Side-chain substitutions in a minibinder against a bacterial DUF4286 family protein

A lone tyrosine on a β-strand was the only aromatic residue in the site studied here, on a bacterial protein of the DUF4286 family. The rest of the site consisted mostly of aliphatic and charged side chains. All structures were computed, and every statement about binding rests on a prediction of interface quality, with nothing measured.

Target sequence: MYYIIYKDKLREGKSMEDFKNWLREYMPIQKEWGAKDFDVYKPLYGESNVFYVKYTVESLDKWKKGLESEMGRRLIEAINRLIDVAHVEVEVMEKIDMSGIELDQGI

Starting binder sequence: MKELLDEMSEEEVKEFFADNLYILLLILEMGGDWLDDLTPEELKRFIKKLERKKIKNKGKYDKVLNRAIEILKEKLQ

Predicted structure:
Amino acid sequence: MYYIIYKDKLREGKSMEDFKNWLREYMPIQKEWGAKDFDVYKPLYGESNVFYVKYTVESLDKWKKGLESEMGRRLIEAINRLIDVAHVEVEVMEKIDMSGIELDQGI
Amino acid sequence: MKELLDEMSEEEVKEFFADNLYILLLILEMGGDWLDDLTPEELKRFIKKLERKKIKNKGKYDKVLNRAIEILKEKLQ
């Protein structure tokens, strides 16, 4: 599993409802590209109109090929009208195996 | 562009996505009408961001990054 986190900033005049509508439209195709889950976060402090989208995906290659498809181009064009593309930051991550470390470890 | 991406190994794809997913999205949409919606200020921030990526990647993706910068500069004129 890979975790792709986008830091997005809404363009002037756009709202989280606009983003939710985009997500409703394009989530089905993103599932076909291997998206297993997503989460959306708003920072409590810092820049206004910033939000984070985390996708959990099975395969980076499959995700890349999806973005290269005709539906991928439509998806990208639509989101690029909602967000300030120059402010976008992306992190692509794998989980580190933390098994054997428990929150309730007794001392 | 596409030829470079299609010749990549799985490990190169992982490395490229870790550092360059945003730039991949930009490259895929360089011919899109959404670029016409960008203000001069947005275009300048884009160009500056891509120039920083060239330094960070130590020239590895300059062929692709330079082409993207060229397109943005043409829109800025």

In the starting model, binder F17 lay against target K64, and binder W34 against target N80, R81 and V85. The binder's fourth helix formed salt bridges with target R11 and D84 and ran along target residues V85 to V88. This design was the first lead, and each round made one substitution in the current lead, the best design up to that point.

(1) D33Y, in the binder's third helix, reduced predicted binding. The aspartate had only grazed target E77 and R81, and the tyrosine variant could not be placed reliably on the target, so no contacts explained the loss. The starting design was retained.

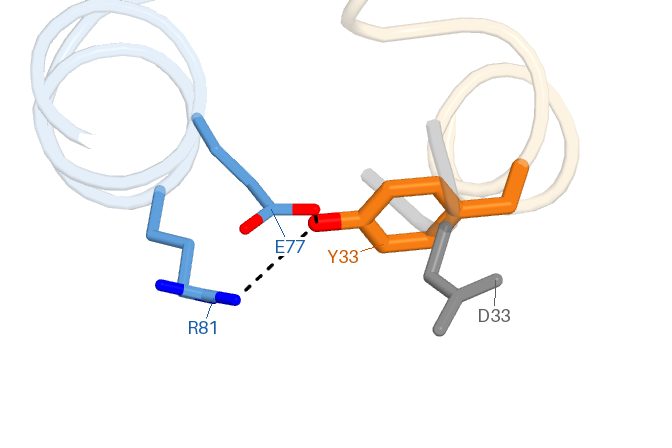
D33Y beside target E77 and R81, with the old side chain in gray, the new one in orange and target residues in blue. In every panel, a dashed line is a polar contact in that particular model; the text goes by what most predictions agree on, which may be fewer bonds.

(2) With L24Y, in the second helix, predicted binding improved. The leucine had made no consistent contact, whereas the tyrosine rested against target E68 and hydrogen-bonded to it. Its greater reach and polar tip probably suited this acidic partner. The variant became the current lead.

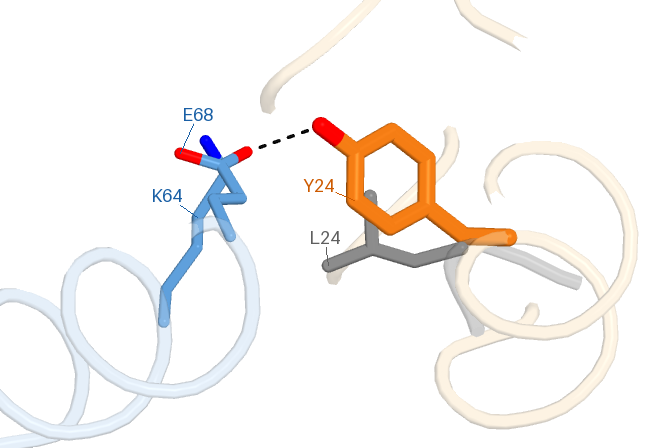
L24Y with target K64 and E68.

(3) Y22D, in the loop before the second helix, improved predicted binding and was carried forward. The tyrosine had touched target V88 and V90. The aspartate kept only the latter, while binder K49 gained a hydrogen bond to the backbone of target V85. Removing bulk may have let the binder settle more favorably.

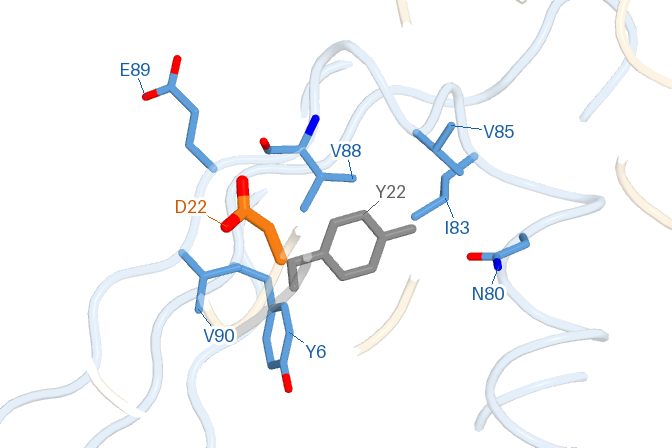
Y22D among target residues including V85, V88, E89 and V90.

(4) The loop substitution G32H reduced predicted binding and was set aside. Glycine had brushed target E77, whereas histidine leaned on target R73, and binder E29 lost its salt bridge and packing with that arginine. Binder L26 also left target V85. These losses apparently outweighed new packing on target L67 and A86.

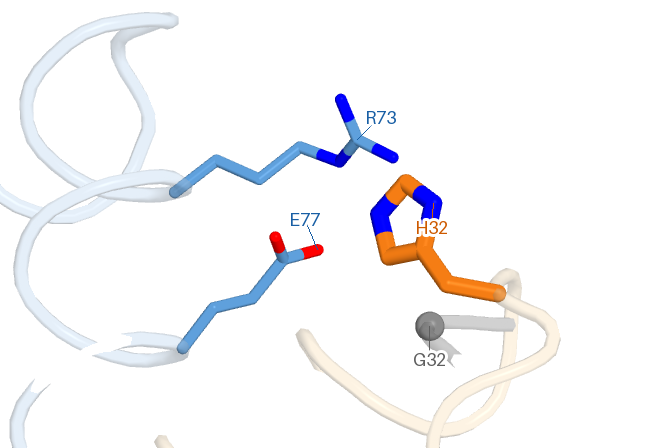
G32H with target R73 and E77.

(5) After F17K, in the first helix, predicted binding was greatly reduced, and the lead stood. The phenylalanine had lain against target K64 and L67. The lysine instead paired with target E68, and the binder adopted a different pose, suggesting that the ring's nonpolar contacts had helped to position it.

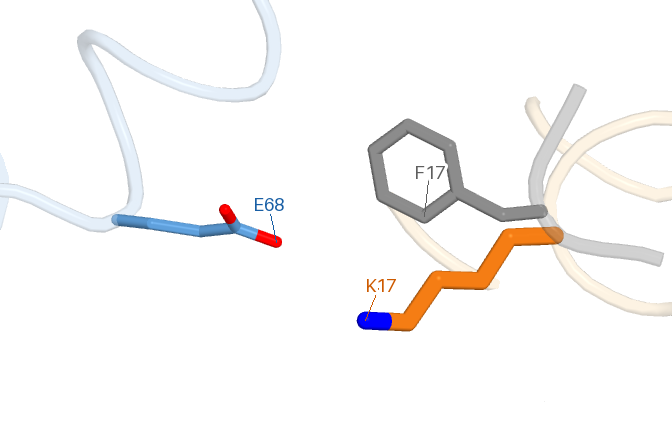
F17K with target E68, the old binder superimposed on the new pose.

(6) L25E, in the second helix, improved predicted binding and gave the next lead. Glutamate preserved the leucine's contacts with target L67 and I76 and reached the target's lone site tyrosine, Y6, adding packing and a hydrogen bond. Binder L28 also met target L67. This round alone could not show which change in contacts mattered.

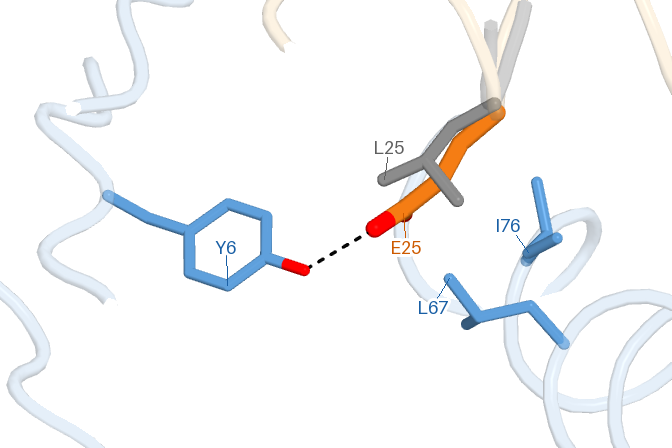
L25E with target Y6, L67 and I76.

(7) L38D, in the loop after the third helix, sharply reduced predicted binding and was dropped. Leucine had scarcely reached target R11, and aspartate found no stable partner. Elsewhere, packing was lost between binder L26 and target V85 and between binder E29 and target R73, although polar contacts formed with target N80 and E91. The cost was probably indirect, perhaps because the leucine supported the binder's own fold.

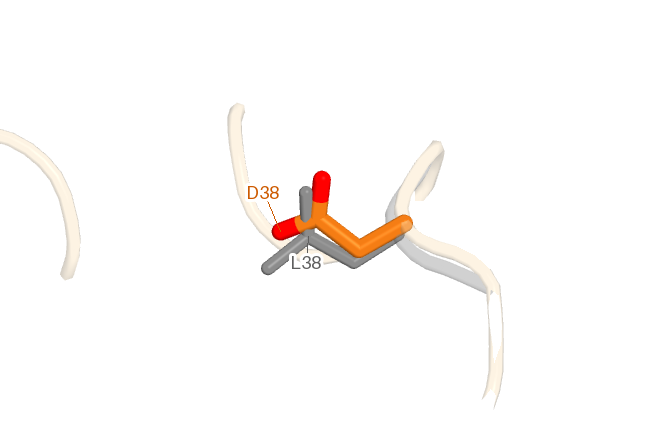
L38D, with the old binder superimposed on the new pose and no target residue near enough to draw.

(8) L38Y left predicted binding essentially unchanged, so the lead kept its leucine. In place of a marginal contact, the tyrosine packed against target R11 and V85 and hydrogen-bonded to the target backbone at N80, I83 and V85. The position seemed to accept either large uncharged residue, but the contacts did not explain the lack of gain.

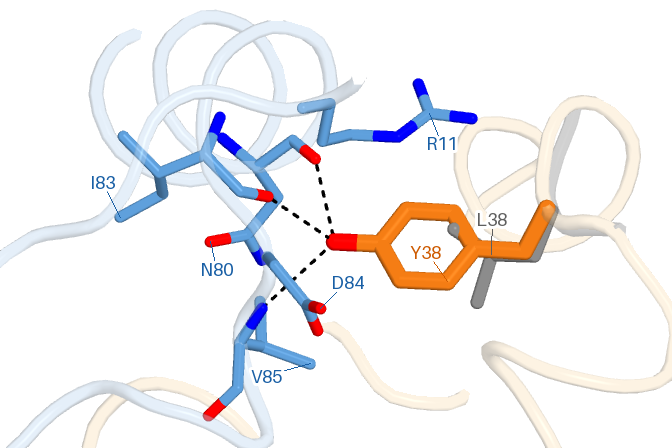
L38Y with target R11, N80, I83, D84 and V85.

(9) L26P, in the second helix, greatly improved predicted binding and entered the current lead. Proline touched target V85, as leucine had. Target A86 gained packing from binder F46 and a backbone hydrogen bond from binder K49, while binder D22 slipped from target V90. Proline often disrupts helices but can fit near their start, and its compact, rigid ring may have helped the fourth helix to seat.

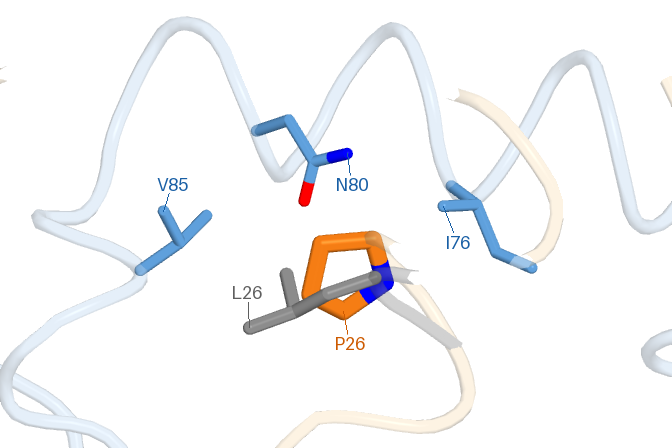
L26P with target I76, N80 and V85.

(10) F46V, in the fourth helix, made little difference to predicted binding and was not kept. Phenylalanine had covered target V85 and A86, and valine reached only V85. A smaller hydrophobic group appeared sufficient.

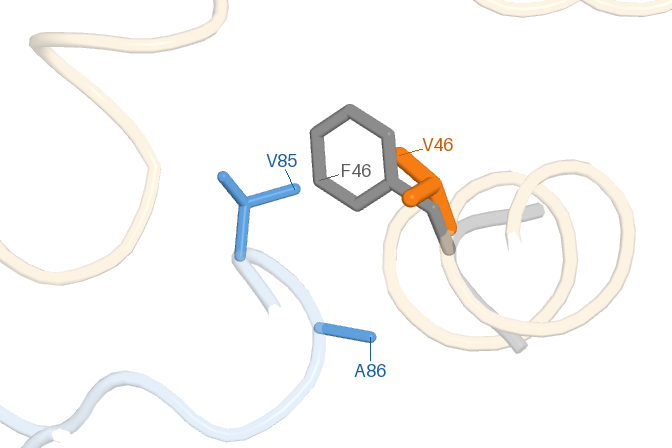
F46V with target V85 and A86.

(11) With Y24E, predicted binding was reduced, and the tyrosine stayed. Glutamate formed a salt bridge with target K64 but replaced the hydrogen bond to target E68 with a close approach of like charges. Binder F17, L21 and E25 lost their packing on target K64, V92 and Y6, respectively. Repulsion and looser packing plausibly outweighed the new ion pair.

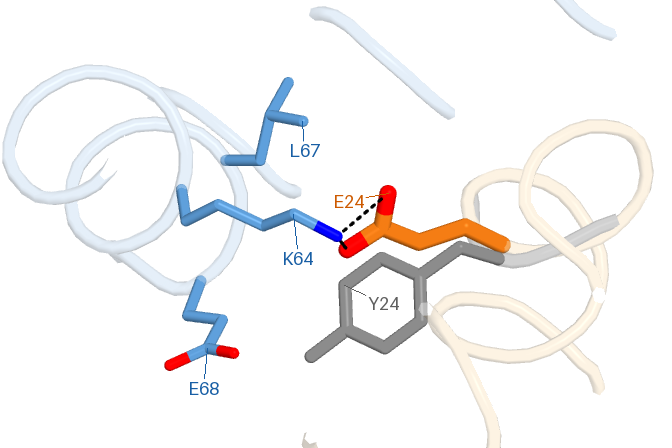
Y24E with target K64, L67 and E68.

(12) W34D, in the third helix, caused a large reduction in predicted binding and was discarded. Tryptophan had spanned target E77, N80, R81 and V85, whereas aspartate touched only E77, itself acidic. A short, charged side chain presumably could not replace the broad indole surface.

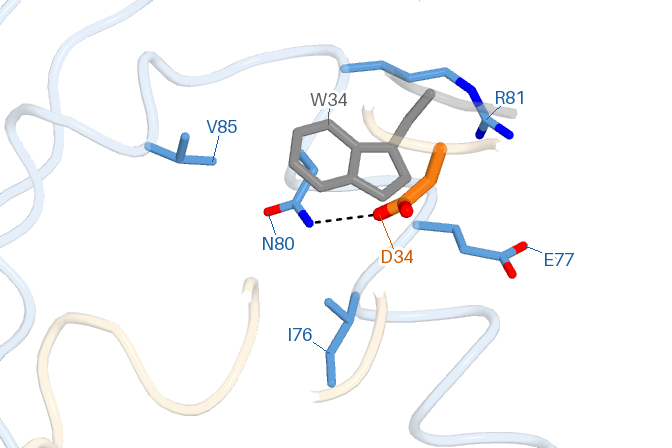
W34D with target I76, E77, N80, R81 and V85.

(13) E29V, late in the second helix, improved predicted binding and was adopted. Valine retained the packing on target R73, I76 and E77, losing both the salt bridge to R73 and the like-charge approach to E77. Nonpolar contact apparently suited this mixed-charge patch better than a charge that was both attracted and repelled.

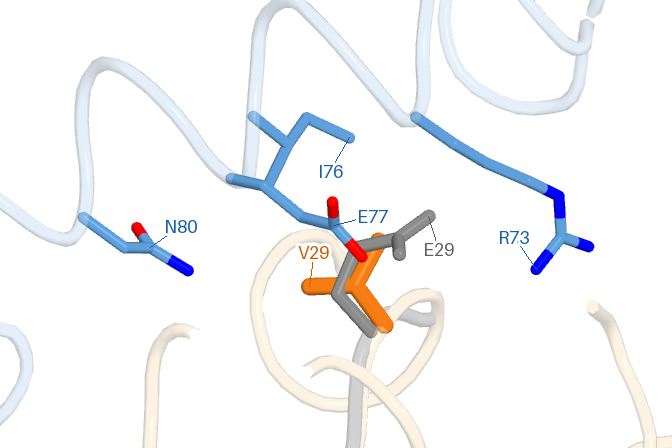
E29V with target R73, I76, E77 and N80.

(14) After G32K, predicted binding was about the same, and the lead kept its glycine. Lysine lay against target E77, which glycine had only skimmed, but formed no salt bridge. Unlike histidine in an earlier lead, it displaced no other contacts, which may explain why it was tolerated.

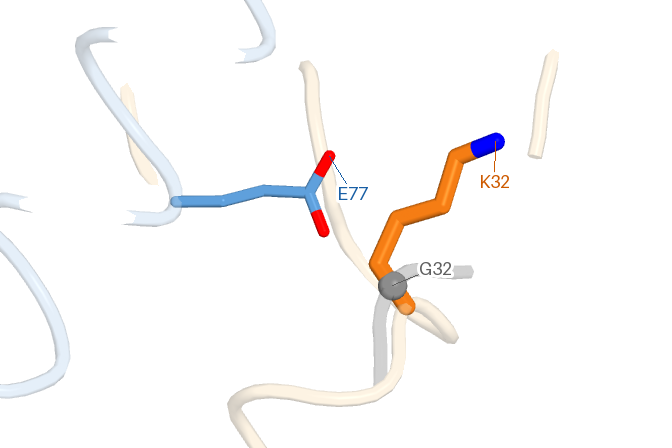
G32K with target E77.

(15) D22W greatly reduced predicted binding and was not retained. In this lead, aspartate made only glancing contact with target V88, E89 and V90. Tryptophan pressed against target V88, and binder F46 lost contact with target A86. As with the original tyrosine, a large ring here seemed to hinder the seating of the fourth helix.

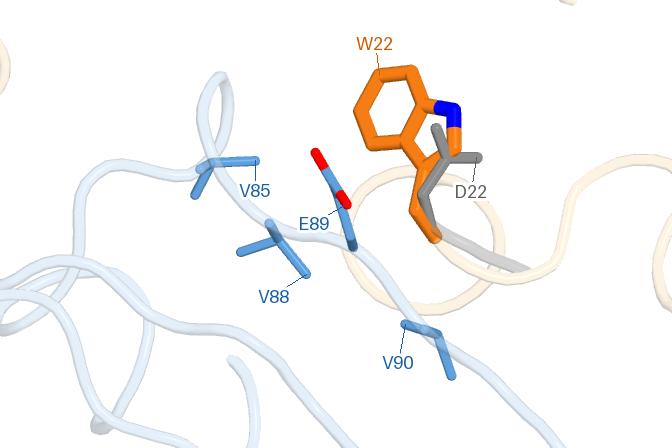
D22W with target V85, V88, E89 and V90.

(16) L21I, in the same loop, left predicted binding effectively unchanged. Both isomers rested on target V90 and V92, suggesting that this nonpolar patch was indifferent to their branching. Leucine remained.

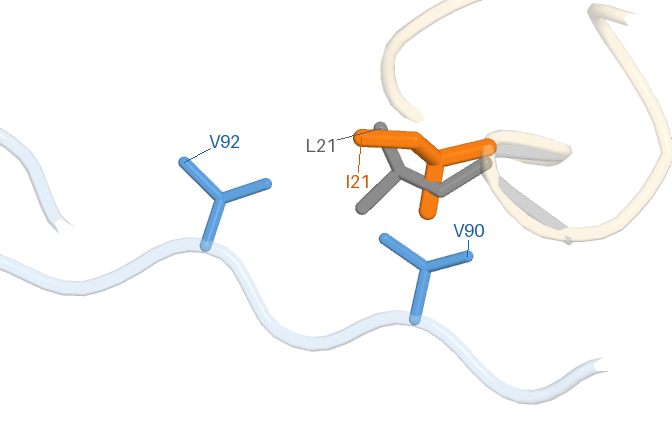
L21I with target V90 and V92.

(17) E25G had no appreciable effect on predicted binding, and glutamate was retained. Glycine gave up the contacts with target Y6 and L67 and scarcely reached target I76, while binder D22 gained packing on target V88. The hydrogen bond to Y6 thus appeared dispensable in this lead, and the gain in round 6 may have owed more to removing leucine.

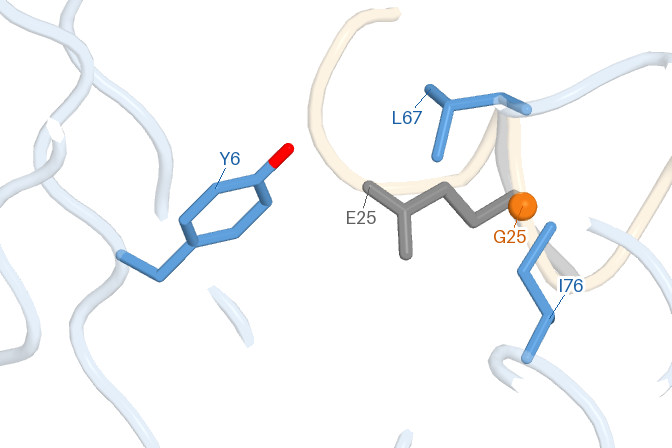
E25G with target Y6, L67 and I76.

(18) R45I, in the fourth helix, reduced predicted binding, leaving the lead as it was. Isoleucine exchanged the salt bridge with target D84 for packing on target A86 and H87. Binder E42 now lay close to the like-charged D84, and binder P26 lost contact with target V85. The arginine had probably both held D84 and offset the nearby negative charge.

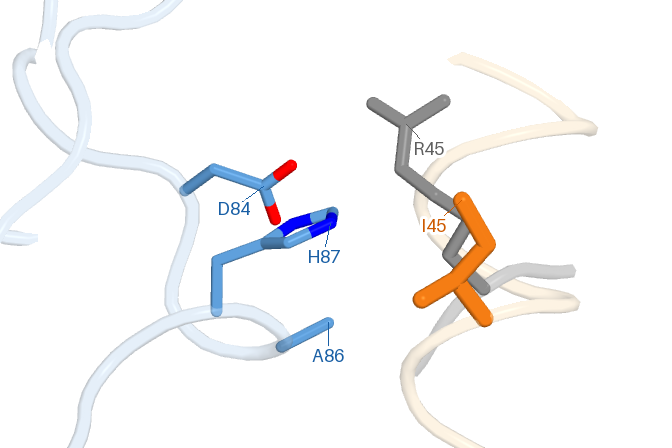
R45I with target D84, A86 and H87.

The best design overall came from round 13 and carried Y22D, L24Y, L25E, L26P and E29V. Its predicted binding was greatly improved over the start, and its interface was modelled with confidence.

Final binder sequence: MKELLDEMSEEEVKEFFADNLDIYEPILVMGGDWLDDLTPEELKRFIKKLERKKIKNKGKYDKVLNRAIEILKEKLQ

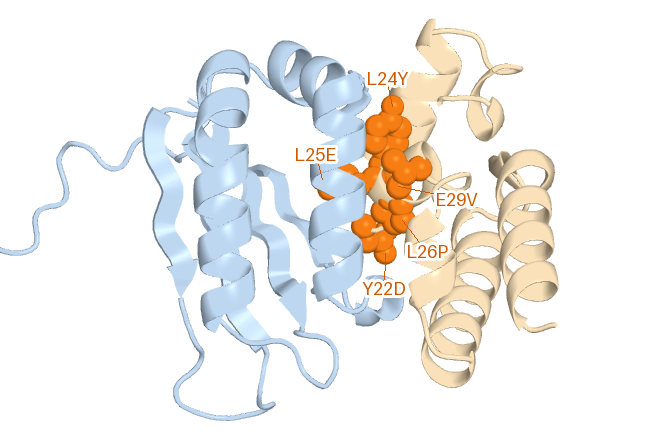
The final complex, with the target in pale blue, the binder in pale orange and the side chains that differ from the start as orange spheres.

Taken together, the predictions favored aromatic side chains at binder positions 17, 24 and 34: phenylalanine against target K64, tyrosine hydrogen-bonded to target E68, and tryptophan across target E77, N80, R81 and V85. They also favored arginine at binder position 45 opposite target D84, proline at 26 against target V85, and a small nonpolar residue at 29 over target R73, I76 and E77. Binder D37, E42 and K49 supplied further polar contacts but were never varied. Binder positions 21 and 46 accepted other hydrophobic residues, and position 25 did about as well with glycine as with glutamate. The predictions disfavored bulky rings at binder position 22, leucine at 25, histidine at 32, tyrosine at 33, lysine at 17, and acidic residues at 24, 34 or 38. Added contacts alone did not ensure better predicted binding, particularly when they came at the expense of packing elsewhere.